Antibody mutations at a chorismate mutase interface

The target is chorismate mutase from Treponema. Its binding site consists mostly of loops, with short stretches of strand and helix.

Target sequence: MQKRLYSIRGASCAENTAESITDAVREMCSKLFRENSISGDDIVNIIFSMTADLDALNAATALRRADTGTDTSSVPLFTAQEASIKGMLPKVIRVMITAYLPEGTKVKPVYINGAQALRPDFAQS

Starting antibody Fv: VH: QLQLQESGPGLVKPSETLTLTCTVSGGSISSSVYFWVWIRQPPGKGLEWIGHIFANGITFYNPSLKSRVTVSVDTSKNQFSLKLNSVAATDTALYYCARDNTTSTEWGIDIWGQGTLVTVSS VL: QSALTQPASVSGSPGQSITISCTGTSSDIGGYDLVSWYQQHPGKAPELMIYKVSTRPSGVSDRFSGSKSGNTASLTISGLQAEDEADYYCSSLTTSLTEVFGGGTKLTVL

In silico complex, binder last:
């Protein structure tokens, strides 16, 4: 079976506490890994962004601590601060996973805990 | 078949704390795609949104009430609650709990409780 | 956060069309396309009639339609019937993930 590279996106809101950020990262990443059948060995990298009002814990650190059911211990992680843009949601953690998946895969993004407002047009399927 | 039922006191004295509970039946409160919502309506007046919460505890509040309001969730009891501190006569209203469906296919407050009247009077 | 502005009342005769306006700001109506309309009969809880500006939930008559232009949303009821006599509220999700309702409009069917 031939694999090719895909980008899989997600977002979740959180409160500005280490516990809430960890819970959000765990839930969002667990859903992304499960719903897209992502194996840890197939992940190239995971990139997070966080809005400026979320500064209690680095999302990459949260993923290292979380039990998501997928081993990402050797995956390169990076976290950026989200640019402050008018009309963008507050309290948001975003993620982009770059991973190998079987050719023809229909990737399934995850928008939860209020981040659904970012994609109200994302109604299909 | 999901249903919401408000419970709590009908009469509260000024300066005290109003506590209301909403019980969810016929479905689970545990969801990352539903807001659990409190809305009030003073007698003869319009609807006012108070705040909402996801099952994991993430909250958003009406800025005019934020200093006095707490919304919480207890997933083990399938309930969410409203606490409003330091009540005054202007907090007299019919209080609704509700579900805001925020799935990728829908958005809106699609399930309402029947409402419970709270009167603030000395 | 100020309530969205609706006319206090509108009226129409059976069979006519009426339109209710709902005006806000770029931080609410003008922000996301997440505007809803609710119908409330006396003594009853509100009922969702329109969501996401123009979408009808299952079971809502196609006589109800919604639209938005800039910071103003509109609910149109065609083929007006006596049972449409009620209070109507718009709402919008804000760019801060809070919610705001309009002040409400009483529709009278003459």
């Amino acid at each position: 079976m031939q694999k090719r590279l895909y980008s899989i996106r997600g977002a979740s809101c959180a409160e500005n506490t280490a516990e809430s950020i960890t819970d959000a990262v765990r839930e969002m990443c667990s859903k992304l890994f499960r719903e897209n059948s992502i194996s840890g060995d197939d992940i190239v990298n995971i990139i997070f962004s966080m809005t400026a009002d979320l500064d209690a814990l680095n999302a990459a650190t949260a993923l290292r601590r979380a039990d998501t059911g997928t081993d990402t211990s050797s995956v390169p992680l990076f976290t950026a601060q989200e640019a402050s843009i008018k009309g963008m949601l507050p309290k948001v953690i975003r993620v982009m996973i770059t991973a190998y998946l079987p050719e023809g895969t229909k990737v399934k993004p995850v928008y939860i805990n209020g981040a659904q407002a970012l994609r109200p047009d994302f109604a299909q399927s | 078949q999901l249903q919401l039922q408000e419970s709590g006191p009908g009469l509260v004295k000024p300066s005290e704390t109003l506590t209301l509970t909403c019980t969810v039946s016929g479905g689970s409160i545990s969801s990352s795609v539903y807001f659990w919502v409190w809305i009030r309506q003073p007698p003869g007046k319009g609807l006012e949104w108070i705040g909402h919460i996801f099952a994991n505890g993430i909250t958003f509040y009406n800025p005019s009430l934020k200093s006095r309001v707490t919304v919480s969730v207890d997933t083990s009891k399938n309930q969410f609650s409203l606490k409003l501190n330091s009540v005054a006569a202007t907090d007299t209203a019919l209080y609704y709990c509700a579900r805001d469906n925020t799935t990728s296919t829908e958005w809106g407050i699609d399930i309402w409780g029947q409402g419970t009247l709270v009167t603030v009077s000395s | 956060q100020s309530a969205l502005t609706q006319p206090a009342s509108v009226s129409g005769s059976p069979g006519q069309s009426i339109t209710i306006s709902c005006t806000g700001t770029s931080s609410d109506i003008g922000g996301y396309d997440l505007v809803s309309w609710y119908q409330q009969h006396p003594g009853k809880a509100p009922e969702l009639m329109i969501y996401k500006v123009s979408t009808r939930p299952s079971g809502v008559s196609d006589r109800f339609s919604g639209s938005k232009s800039g910071n103003t949303a509109s609910l149109t009821i065609s083929g007006l019937q006596a049972e449409d006599e009620a209070d109507y509220y718009c709402s919008s999700l804000t760019t801060s993930l809070t919610e705001v309702f309009g002040g409400g409009t009483k529709l009278t069917v003459l």

Residues are numbered sequentially along each chain. All structures and binding outcomes here come from computation, not measurement. Each mutant is made from and compared with the baseline, the best design so far.

1. Problem: Heavy-chain Val33, Gly57 and Ser104 graze the target at Gln116, Glu15 and the Phe122–Ala123 pair, respectively. What follows from mutating Val33 to Thr, Gly57 to Ala and Ser104 to Tyr? Solution: Predicted binding is weaker, and the baseline stays. The mutant cannot be placed reliably on the target, so contacts offer no explanation.

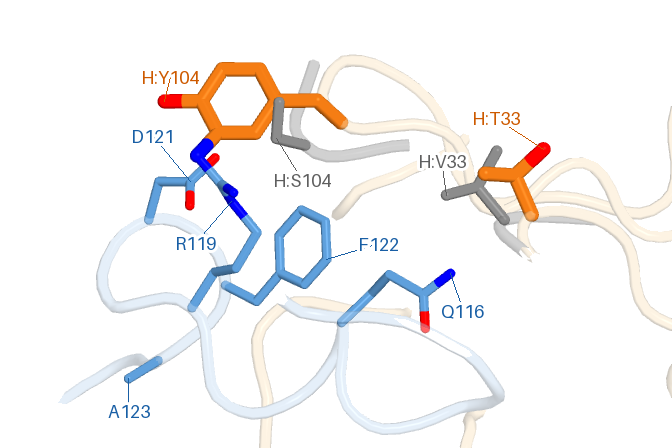
Heavy-chain Ser104 to Tyr and Val33 to Thr, with old side chains gray, new ones orange, and target residues including Gln116, Phe122 and Ala123 blue. Only one of the repeated predictions is pictured each time, with dashes for its possible hydrogen bonds; the description keeps to bonds found in a majority of the models.

2. Problem: Heavy-chain Phe54 rests against target Asn113 and Gly114. What does Phe54 to Leu do? Solution: It is predicted to strengthen binding greatly and joins the baseline. Leucine keeps only the Asn113 contact. Light-chain Thr95 gains a hydrogen bond to the target Gly87 backbone and light-chain Ser96 meets target Pro90, while heavy-chain Ser32 loses contacts. The smaller side chain may let the antibody settle differently.

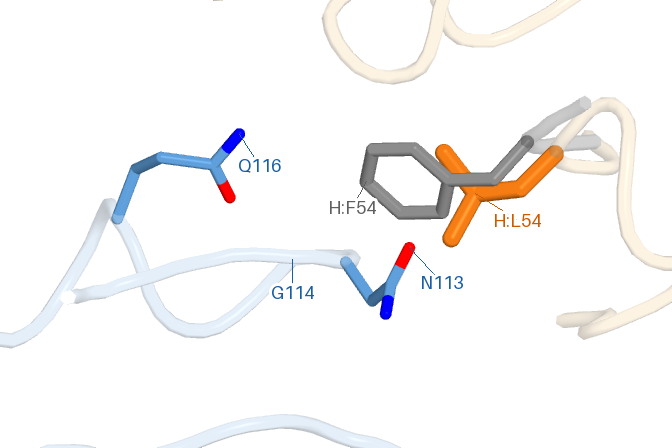
Heavy-chain Phe54 to Leu beside target Asn113, Gly114 and Gln116.

3. Problem: Light-chain Tyr32 lies against target Ala117. How does Tyr32 to Ser fare? Solution: The modelled interaction gets weaker, so tyrosine stays. Serine makes no lasting contact and is probably too short to replace the ring, although light-chain Leu34 now reaches target Ala117.

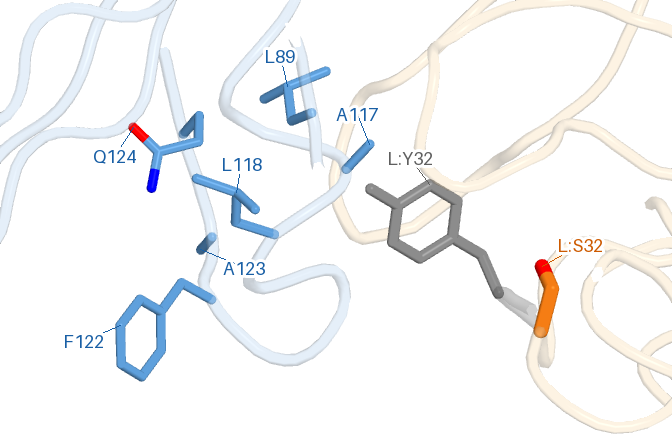
Light-chain Tyr32 to Ser with target Leu89, Ala117 and Leu118.

4. Problem: Heavy-chain Ile58 sits against target Cys13, Ala14 and Asn113. What is the effect of Ile58 to Gln? Solution: Predicted binding is much weaker, and isoleucine is retained. No dependable model of the complex emerges, but a flexible, polar amide plausibly suits this patch less than a branched hydrocarbon does.

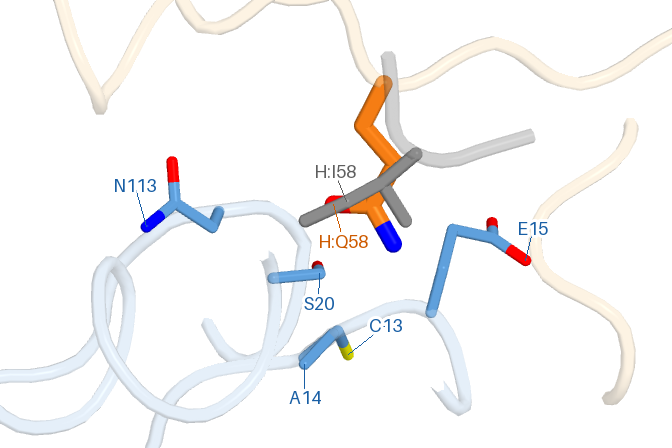
Heavy-chain Ile58 to Gln near target Cys13, Ala14 and Asn113.

5. Problem: Heavy-chain Val33 grazes target Gln116, heavy-chain Thr102 hydrogen-bonds to it, and heavy-chain Ala55 has no stable contact. What happens with Val33 to Asn, Ala55 to Tyr and Thr102 to Leu? Solution: Predicted binding is stronger, and all three carry forward. Asn33 hydrogen-bonds to target Gln116, Leu102 packs against it, and Tyr55 hydrogen-bonds to target Glu27. Heavy-chain Ser32 regains its lost contacts, while others disappear, including that of light-chain Tyr32 with target Ala117. The new polar pairings and packing may outweigh the losses, though no single mutation can be credited.

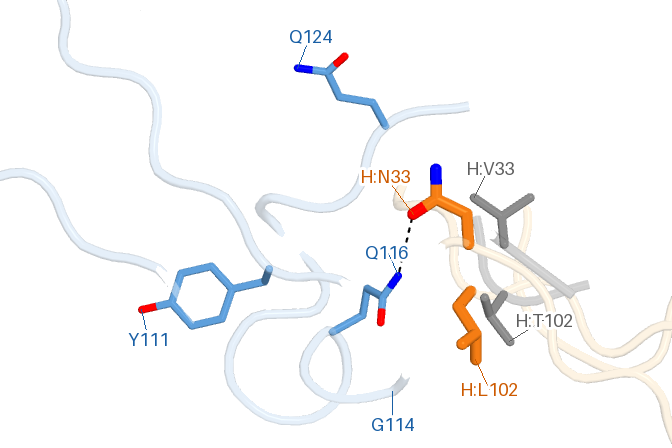
Heavy-chain Val33 to Asn and Thr102 to Leu around target Tyr111, Gly114 and Gln116.

6. Problem: Light-chain Thr95 presses on target Gly87. What does Thr95 to Glu change? Solution: The modelled interaction gets stronger, making this mutant the baseline. Glutamate only skims the target loop from Gly87 to Pro90, but light-chain Tyr32 now packs against Gly87 and light-chain Leu97 against Pro90. The benefit may come from these neighbours fitting better.

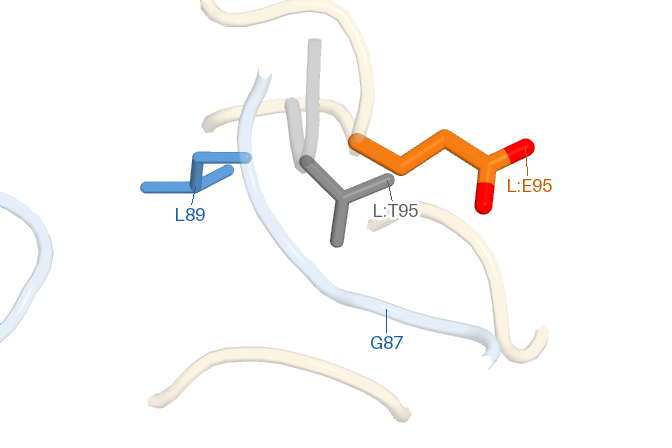
Light-chain Thr95 to Glu beside target Gly87 and Leu89.

7. Problem: Light-chain Glu95 skims target Gly87 through Pro90. How does Glu95 to Met compare? Solution: It is predicted to weaken binding, so glutamate remains. Methionine lies against target Gly87, as threonine does, and the contacts just gained by light-chain Tyr32 and Leu97 vanish. Close packing from position 95 may keep these neighbours off the loop.

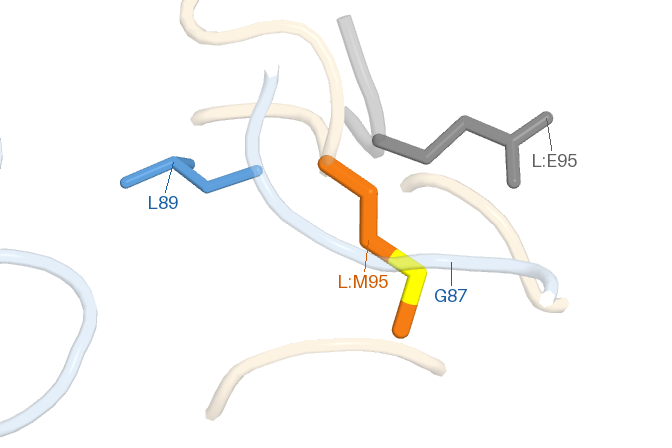
Light-chain Glu95 to Met beside target Gly87 and Leu89.

8. Problem: Light-chain Leu97 touches target Leu89 and Pro90. What comes of Leu97 to Ala? Solution: Predicted binding is weaker, leaving the baseline unchanged. Alanine keeps Pro90 but loses Leu89, suggesting that a methyl group cannot span this hydrophobic pair.

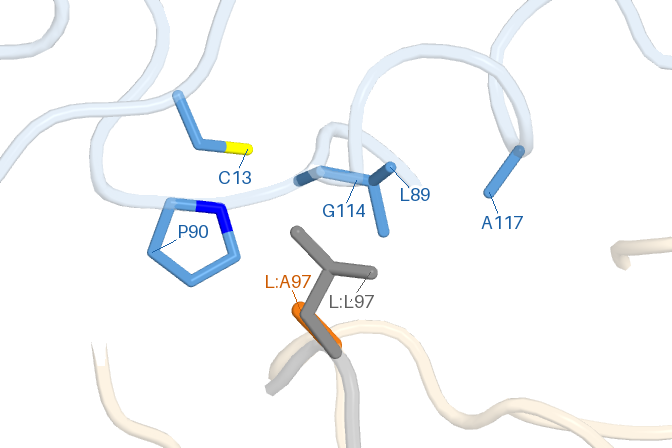
Light-chain Leu97 to Ala with target Leu89 and Pro90.

9. Problem: Heavy-chain Ser32 packs against target Ile112 and makes backbone hydrogen bonds with target Asn113 and Gln116. Heavy-chain Leu102 rests on target Gln116, and light-chain Thr94 brushes target Leu89. What do Ser32 to Arg, Leu102 to Ile and Thr94 to Ser do together? Solution: The modelled interaction gets much weaker, and none is kept. Arg32 forms a salt bridge with target Glu27, Ile102 makes a backbone hydrogen bond to target Gln116, and Ser94 has no lasting contact. Ser32's contacts are gone, as is the bond from heavy-chain Tyr55 to Glu27. Arginine may displace more than it adds, but the three effects cannot be separated.

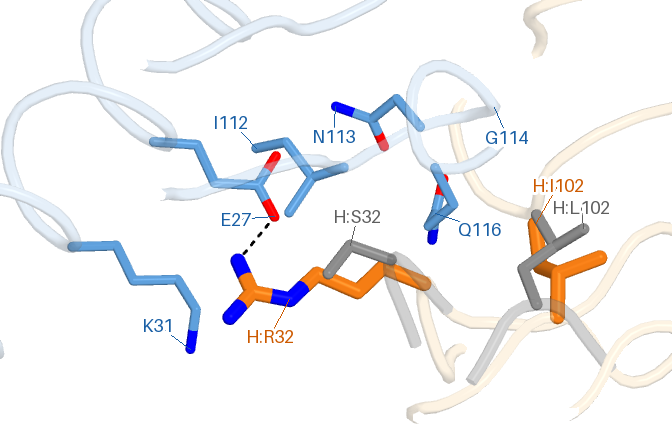
Heavy-chain Ser32 to Arg and Leu102 to Ile near target Glu27, Ile112, Asn113 and Gln116.

10. Problem: Light-chain Lys52 lies along target Pro120 and hydrogen-bonds to its backbone. What does Lys52 to Trp do? Solution: It is predicted to weaken binding and is dropped. Tryptophan finds no stable contact, and heavy-chain Trp107 also loses target Pro120. The rigid ring probably cannot reach the backbone carbonyl as lysine's flexible side chain does.

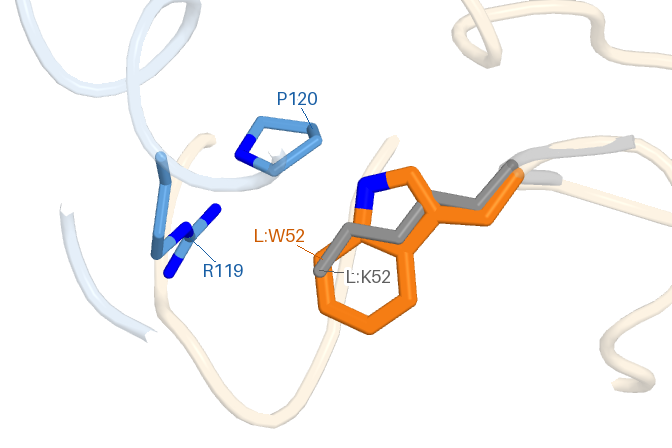
Light-chain Lys52 to Trp beside target Arg119 and Pro120.

11. Problem: Light-chain Leu93 nestles against target Leu89. How does Leu93 to Phe fare? Solution: Predicted binding is weaker, so leucine stays. Phenylalanine makes no sustained contact, light-chain Tyr32 loses its packing on target Gly87, and heavy-chain Trp107 leaves target Ala117. Both side chains are hydrophobic, so shape or size is the likely difficulty.

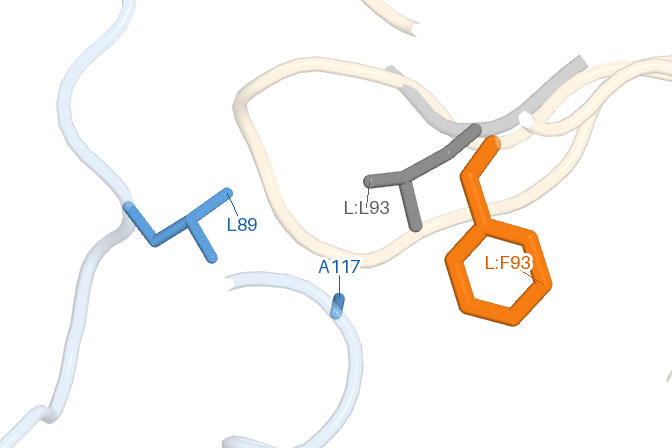
Light-chain Leu93 to Phe with target Leu89 and Ala117.

12. Problem: Heavy-chain Tyr55 hydrogen-bonds to target Glu27, and heavy-chain Gly57 grazes target Glu15. Heavy-chain Thr59 makes backbone hydrogen bonds to target Glu15 and Lys91, plus a side-chain bond to Glu15. What follows from Tyr55 to Phe, Gly57 to Tyr and Thr59 to Asn? Solution: Predicted binding is much weaker, and the baseline holds. Phe55 loses target Glu27, Tyr57 still only grazes target Glu15, and Asn59 keeps just the backbone bonds. Removing hydroxyls that pair with carboxylates is a plausible cause, despite new contacts elsewhere, but no mutation is tested alone.

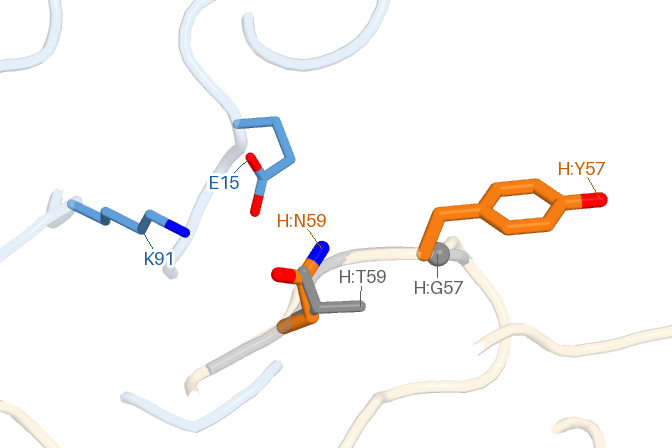
Heavy-chain Thr59 to Asn and Gly57 to Tyr near target Glu15 and Lys91.

13. Problem: Light-chain Tyr32 now covers target Gly87 and Leu89 and hydrogen-bonds to the Gly87 backbone. What is the effect of Tyr32 to Gln? Solution: The modelled interaction gets weaker, and tyrosine is retained. Glutamine merely brushes target Leu89 and Ala117. Light-chain Glu95 takes over the Gly87 contacts, apparently without making up for the ring.

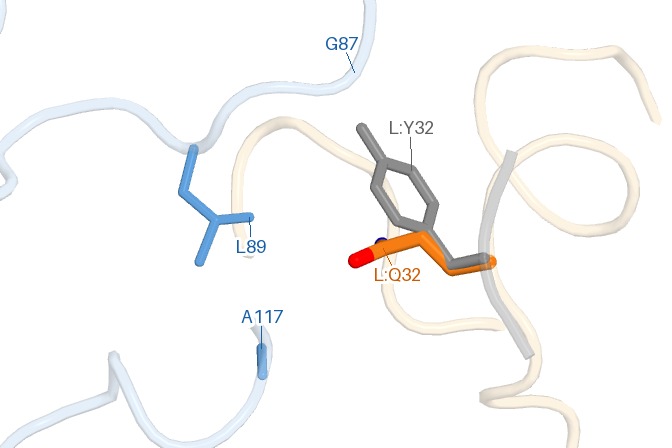
Light-chain Tyr32 to Gln with target Gly87, Leu89 and Ala117.

14. Problem: Light-chain Leu34 spans target Ala117 and Pro120. What does Leu34 to Met change? Solution: It is predicted to weaken binding and is not kept. Methionine holds only Pro120, which loses its contact with heavy-chain Trp107 and its hydrogen bond with light-chain Lys52. Branched leucine may support this cluster better.

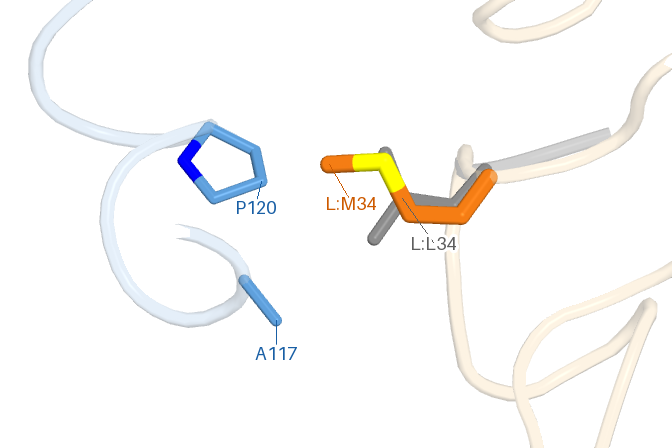
Light-chain Leu34 to Met beside target Ala117 and Pro120.

The best design is mutant 6, whose predicted binding is much stronger than the starting antibody's. It carries heavy-chain Val33 to Asn, Phe54 to Leu, Ala55 to Tyr and Thr102 to Leu, plus light-chain Thr95 to Glu.

Final sequence: VH: QLQLQESGPGLVKPSETLTLTCTVSGGSISSSNYFWVWIRQPPGKGLEWIGHILYNGITFYNPSLKSRVTVSVDTSKNQFSLKLNSVAATDTALYYCARDNLTSTEWGIDIWGQGTLVTVSS VL: QSALTQPASVSGSPGQSITISCTGTSSDIGGYDLVSWYQQHPGKAPELMIYKVSTRPSGVSDRFSGSKSGNTASLTISGLQAEDEADYYCSSLTESLTEVFGGGTKLTVL

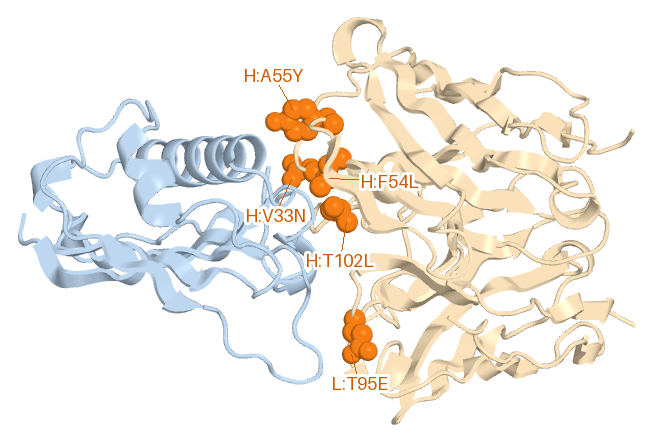
The final complex, with the target pale blue, the antibody pale orange and side chains that differ from the start as orange spheres.

On the heavy chain, the predictions favor aliphatic side chains at Leu54, against target Asn113, and Ile58, against target Cys13 through Glu15. With evidence only from grouped mutations, they also favor hydroxyls at heavy-chain Tyr55 and Thr59 for target Glu27 and Glu15, and small Ser32, polar Asn33 and nonpolar Leu102 on the same chain around target Gln116.

On the light chain, they favor aromatic Tyr32 and aliphatic Leu93 and Leu97 around target Leu89, with Glu95 only lightly touching that loop. Target Pro120 is best served by branched light-chain Leu34 and the hydrogen-bond donor Lys52. The predictions argue against glutamine at heavy-chain 58, shorter side chains at light-chain 32 or 97, and bulky rings at heavy-chain 54 or light-chain 52 and 93. They also caution against adding a contact, even a salt bridge, at the cost of its neighbours' contacts.